# Tuning a minibinder against a SnoaL-like protein

The target is a bacterial SnoaL-like domain-containing protein.

Target sequence: MDGTHEGIVQAFRSRGFRPVYETSAITILTHPDHPGVEVRVGTVYVVIERDGREIYRIHHDRFDMAEALRRLGDPTTSPSSGTAESGEYT

Starting binder: SSEEELEELSEEEQEALINEFRQFLEEMKQRIRELRARAEEEDDEEAEELIEELIERHKEIAEKERRTLKSMAPDAIDAIDKLYENFVEEIEED

A model of the two together, with the target as the first chain:
């Protein structure tokens, strides 16, 4: 058993994610540069959703921050890719 | 098509998810109870409206978690659903 919950939360916080809902078992984080993104960190898993769509779900034993960041930057999952759909924000 | 790489969890891991969910719901309930008690003590009608919105948000978060856990812990679906149903009943007591 690896209690990596706090370490994963801290990894997201060090990249500017802010907790918006915290319990002893589950933390939910957001980031202003990733609108619509929610990160849910439990004690067994991490789930990242964008606009309600799951873009990364992994057991904490296999969690990789670089992979999470890559999926956040993936053009098919990120509105900030920017060139084709910029007309919806104000 | 890229499925998530999360495999079915062992029985022990599924039990950990159930315990995690139970604790998560208990903390949500405690927050709601505290807010209600405070709003009633101060007789604050505007706070009561905010509490209703908060309850709906908590139900949405718990429902998302319920669905996620049921997909990860198929042997625990009944336990997860019971925890969720009890949670909803307890926070909607009027």
């Amino acid at each position: 058993m690896d209690g990596t919950h706090e370490g994963i939360v801290q990894a997201f916080r060090s990249r500017g994610f802010r907790p918006v809902y915290e319990t002893s078992a589950i933390t939910i984080l957001t980031h202003p540069d990733h609108p619509g993104v929610e990160v849910r960190v439990g004690t067994v898993y991490v789930v990242i959703e964008r606009d309600g769509r799951e873009i990364y779900r992994i057991h904490h034993d296999r969690f990789d921050m670089a992979e999470a960041l890559r999926r956040l930057g993936d053009p098919t999952t990120s509105p900030s890719s920017g060139t084709a759909e910029s007309g919806e924000y104000t | 098509s890229s499925e998530e790489e999360l495999e079915e969890l062992s029985e022990e891991e599924q039990e950990a998810l159930i315990n995690e969910f139970r604790q998560f719901l208990e903390e949500m309930k405690q927050r709601i109870r505290e807010l209600r008690a405070r709003a009633e003590e101060e007789d604050d009608e505007e706070a009561e409206e905010l509490i209703e919105e908060l309850i709906e948000r908590h139900k949405e978060i718990a429902e998302k978690e319920r669905r996620t856990l049921k997909s990860m812990a198929p042997d625990a679906i009944d336990a997860i659903d019971k925890l969720y149903e009890n949670f909803v009943e307890e926070i909607e007591e009027d």

Every structure and effect described here is computed rather than measured.

## Helix 1 and the target's loops

The first design makes M28→F and R31→Y in the binder, where M28 rests against target Y21 and R31 hydrogen-bonds to the backbone of target E22. What the pair does is reduce predicted binding. No reliable pose emerges, but two added rings may crowd target Y21.

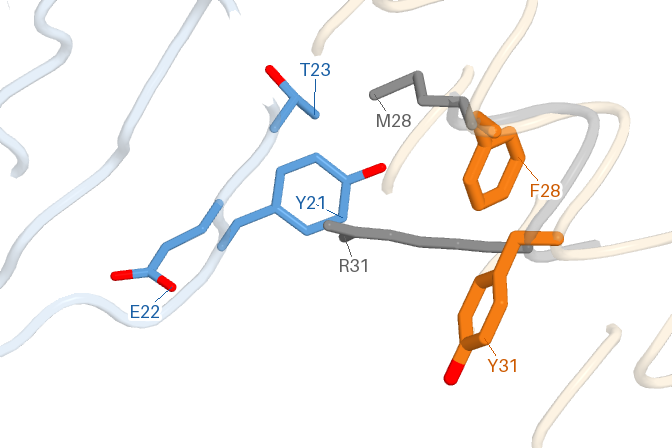
M28→F and R31→Y overlaid on the earlier pose, with old side chains gray, new ones orange, and target Y21, E22 and T23 blue. These views use one predicted model apiece and draw its polar contacts as dashes; the description keeps to bonds found in a majority of the models.

Next, E13→M replaces a hydrogen-bond partner of target H59, and I61→D changes a helix 2 residue lying against target I28. This variant shows a large loss of predicted affinity. Its placement is uncertain, though burying a carboxylate at 61 could be costly.

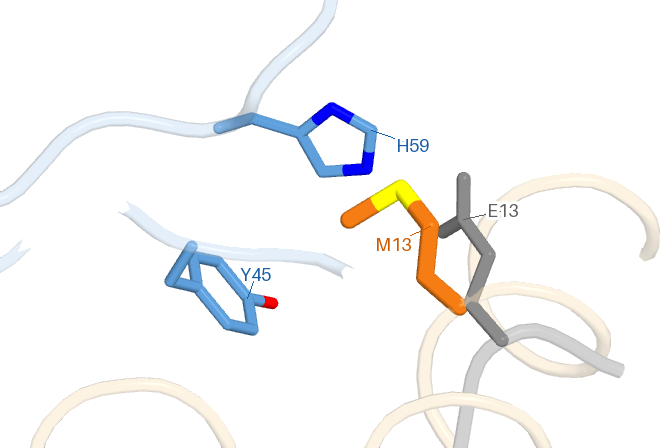
E13→M beside target Y45 and H59.

Q23→T shortens a side chain that hydrogen-bonds to target S24, while L54→A alters one with no stable target contact. Introduced together, they greatly improve predicted binding, and this becomes the working design. T23 now sits against target A25. A compact residue may suit that loop, but A54 could also help indirectly.

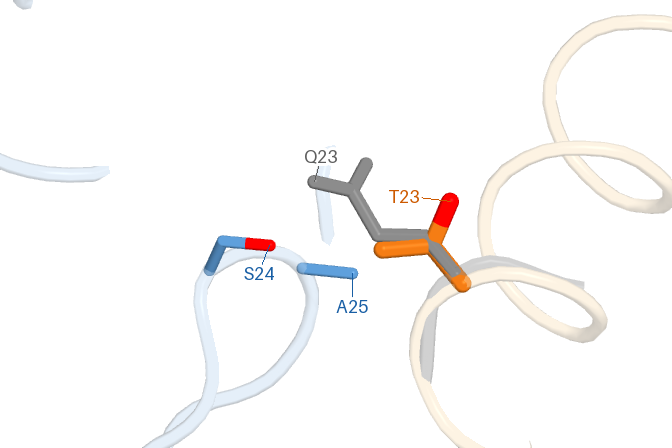
Q23→T beside target S24 and A25.

E20→Y and T23→F follow. E20 touches target I26 and hydrogen-bonds to both backbone and side chain of target T43, while T23 meets target A25. The binder with both rings is predicted to be far weaker than the working design. It has no dependable pose; lost hydrogen bonds and excess bulk are both plausible causes.

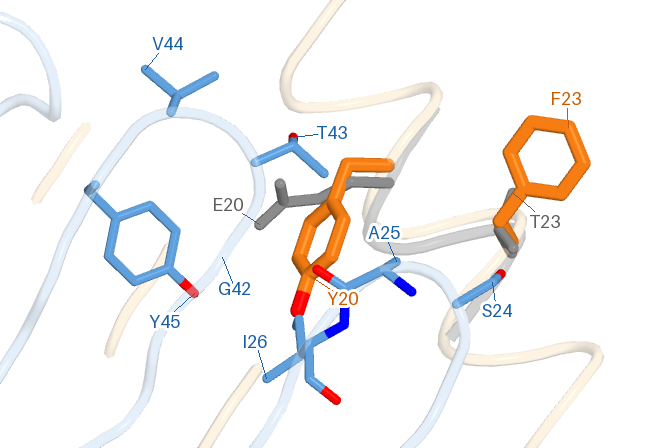
E20→Y and T23→F overlaid on the earlier pose, near target A25, I26 and T43.

## The target's strands and their edges

E65→Q neutralizes a helix 2 residue that touches target I26 and forms a salt bridge with target R40. Its effect is to boost predicted binding, and it is kept. Q65 holds both partners, now meeting target R40 through a hydrogen bond, and binder K64 no longer lies close to that arginine. Relief of this repulsion may explain the gain.

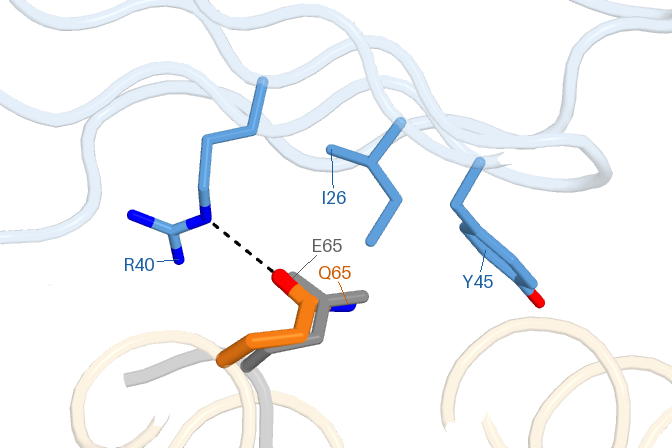
E65→Q among target I26, R40 and Y45.

The next design combines E3→P, E13→D, E26→R and T68→L. E3 and E26 have no regular partners, while E13 and T68 hydrogen-bond to target H59 and R40 respectively. Predicted affinity comes out about level, so the working design stands. D13 now touches target V44 and L68 target V47, while binder K64 pairs with target E49 but again approaches target R40. Gains and losses may cancel.

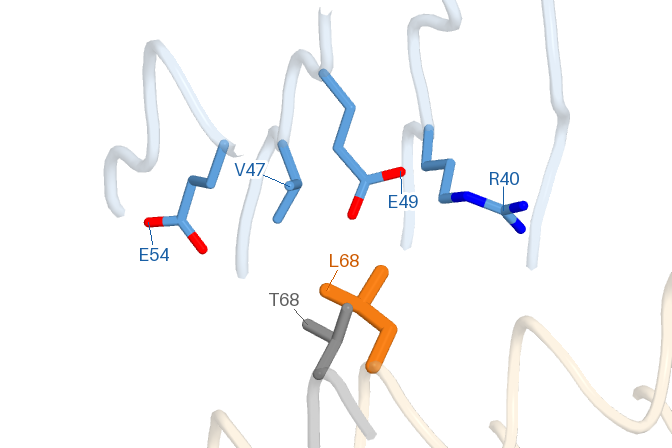
T68→L near target R40, V47, E49 and E54.

E13→D is then paired with R31→M. E13 bonds to target H59, and R31 lies along target Y21 while bonding to the target E22 backbone. In this binder, the substitutions impair predicted binding. D13 again meets target V44, and binder K64 nears target R40. M31 keeps the ring contact but loses the hydrogen bond, which is the likelier cost, as D13 appeared in a neutral design.

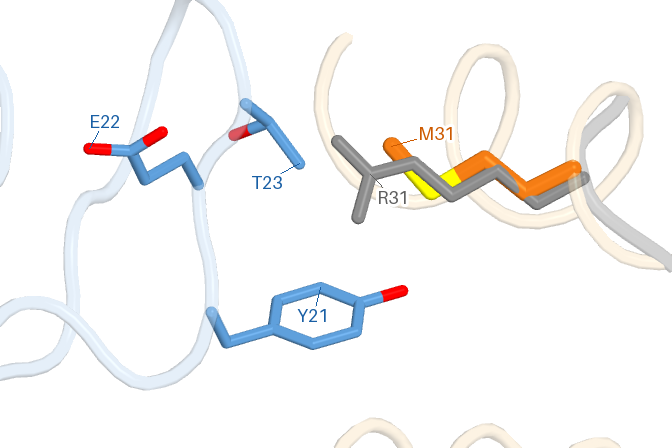
R31→M beside target Y21, E22 and T23.

E4→M changes a loop residue with no lasting contact, and M72→K replaces a methionine nestled against target Y45 and R57. This binder is predicted to be much weaker than the working design. M4 only grazes the target. K72 gains a salt bridge to target E54 but leaves Y45 and sits against R57, suggesting that this target patch prefers an uncharged, greasy partner.

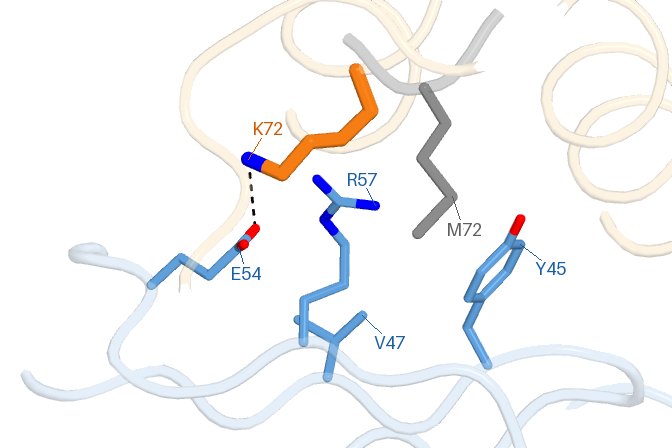
M72→K among target Y45, V47, E54 and R57.

E3→Q, away from the interface, comes with L17→F, at a leucine touching target V44. What they do is cut predicted binding sharply. F17 reaches both V44 and Y45 on the target, and binder R57 gains a hydrogen bond to the target V20 backbone. These contacts do not explain the loss.

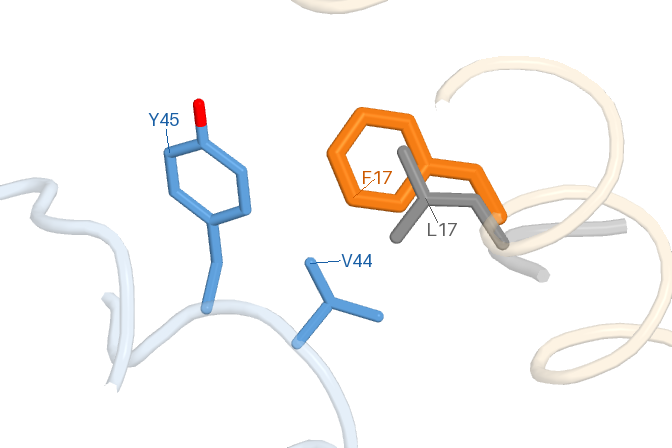
L17→F beside target V44 and Y45.

Now E13→D joins S71→R, L83→M and N86→T. E13 and S71 hydrogen-bond to target H59 and R57 respectively; the other two, on helix 3, make no persistent contact. The variant gains predicted affinity, and all four substitutions carry forward. D13 rests on target V44, and R71 forms salt bridges with target E49 and E54. Reaching that acidic pair probably outweighs repulsion from target R57, although the arginine's contribution is not isolated.

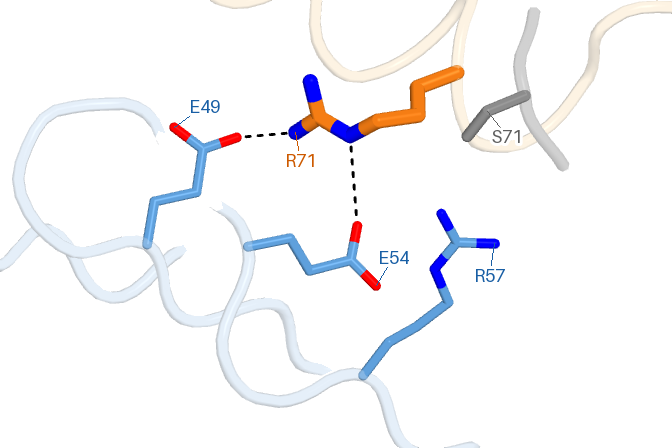
S71→R near target E49, E54 and R57.

## Around target Y21 and E38

R31→M returns with K64→R. R31 now hydrogen-bonds to target Y21 as well as the target E22 backbone, and K64 pairs with target E38. Placed in the working design, the two weaken predicted binding. R64 retains the salt bridge but lies near target R40, while M31 touches target Y21 without either hydrogen bond. A second loss with methionine suggests that position 31 needs a polar tip.

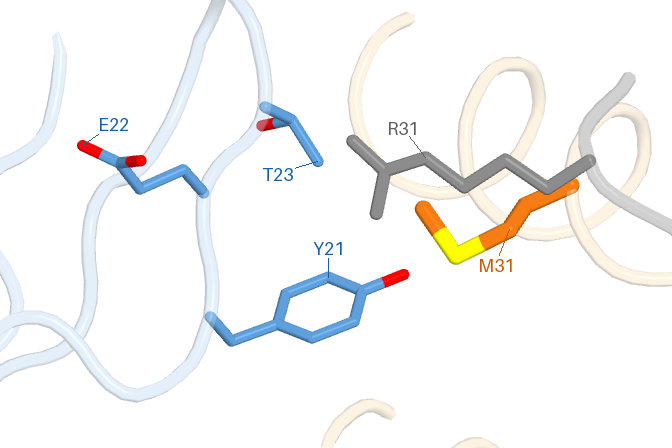
R31→M with target Y21, E22 and T23.

Another design makes D13→S, E27→Y, H58→L and K64→Y. The original residues respectively touch target V44, hydrogen-bond to target S24, hydrogen-bond to target Y21 and pair with target E38. The resulting binder is predicted to be far weaker. It cannot be placed with confidence, perhaps because so many polar anchors change at once.

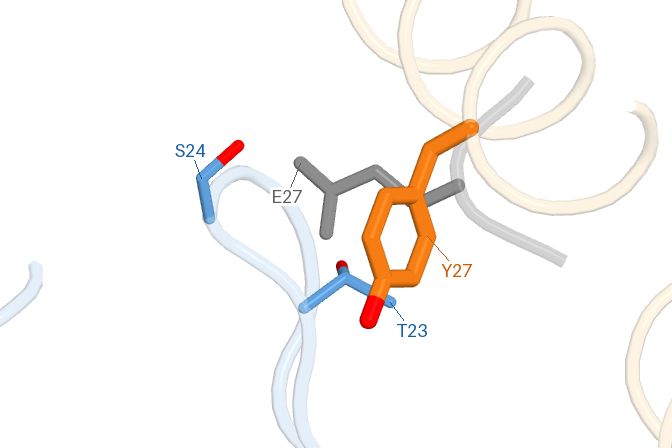
E27→Y overlaid on the earlier pose, beside target T23 and S24.

E5→R reverses a charge paired with target R62, and I61→A trims a side chain now leaning on target Y21. Their effect is a steep drop in predicted binding. R5 finds no stable partner, and although A61 still touches target Y21, binder R31 stops lying against the ring. Both the broken salt bridge and looser packing could contribute.

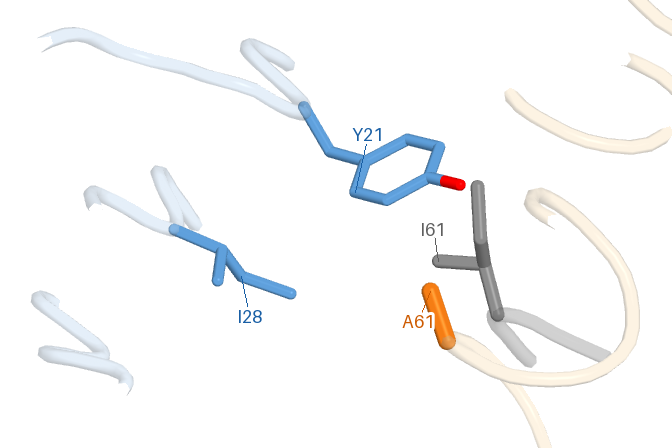
I61→A near target Y21 and I28.

E5→Q, A16→V, R31→K and Q65→I come together. E5 pairs with target R62, A16 brushes target T43 and V44, R31 holds target Y21 and E22, and Q65 contacts target I28 and R40. This variant loses predicted affinity. V16 meets target V44, I65 lies against target I26 and R40, and K31 keeps the backbone bond. However, the salt bridge to target R62 and these positions' hydrogen bonds to target Y21 and R40 are gone, and the added nonpolar contact apparently fails to compensate.

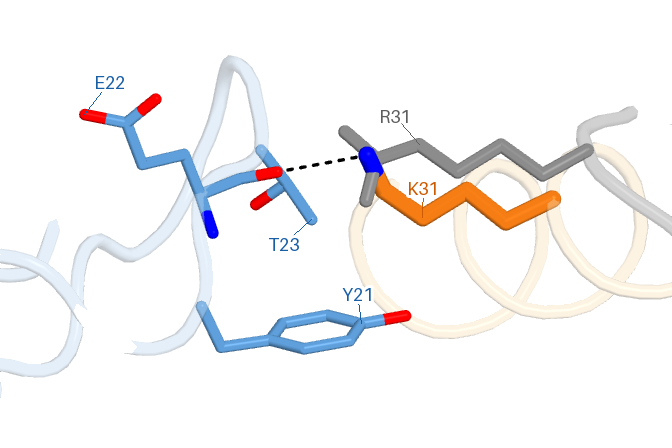
R31→K beside target Y21, E22 and T23.

E26→R alone reverses a helix 1 charge with no consistent target partner. Introduced into this binder, it leaves predicted binding about the same and is not kept. R26 also stays clear of the target, which probably explains the indifference, despite added contacts along helix 2.

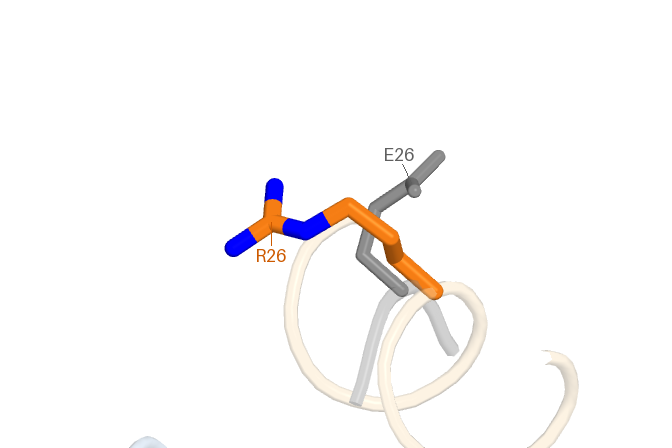
E26→R, with no target residue close enough to draw.

K64→R changes the partner of target E38, alongside D75→E in a loop off the interface. The binder with both is predicted to be comparable to the working design, which is retained. R64 keeps the salt bridge and E75 remains uninvolved. Either positive residue seems adequate at 64, pointing to M31 as the liability in their earlier pairing.

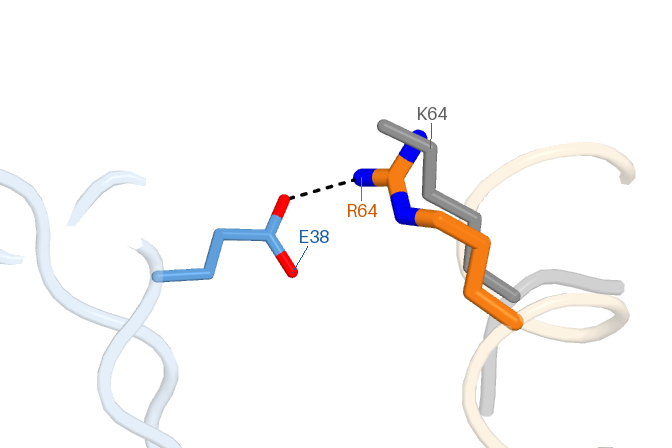
K64→R beside target E38.

## The whole interface

The best design carries E13→D, Q23→T, L54→A, E65→Q, S71→R, L83→M and N86→T. It is predicted to bind far better than the starting binder, with a confidently modelled interface.

Final binder: SSEEELEELSEEDQEALINEFRTFLEEMKQRIRELRARAEEEDDEEAEELIEEAIERHKEIAEKQRRTLKRMAPDAIDAIDKMYETFVEEIEED

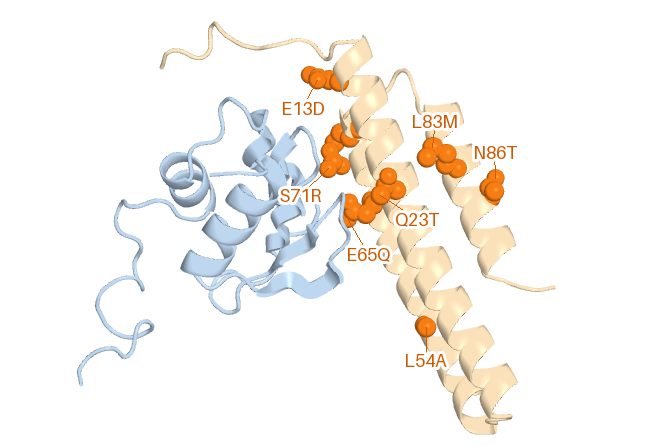
The final complex, with the target pale blue, the binder pale orange and side chains that differ from the start as orange spheres.

The predictions favor a binder that surrounds target Y21 with F24, M28, R31, H58 and I61, with arginine at 31 supplying both packing and hydrogen bonds. Binder E20 and E27 anchor the target loops at T43 and S24, with a compact threonine at 23 between them. Across the strands, they favor neutral, polar Q65 facing target R40, a positive residue at 64 for target E38, R71 for target E49 and E54, and nonpolar M72 on target Y45. Acidic E5 complements target R62.

Of these preferences, only glutamine at 65 is isolated by a single substitution; the rest are inferred from contacts and combined changes. With that caution, the predictions argue against new aromatics at binder positions 17, 20, 23, 27, 28 and 31, methionine at 31, a small or charged residue at 61, and positive charge at 5 or 72.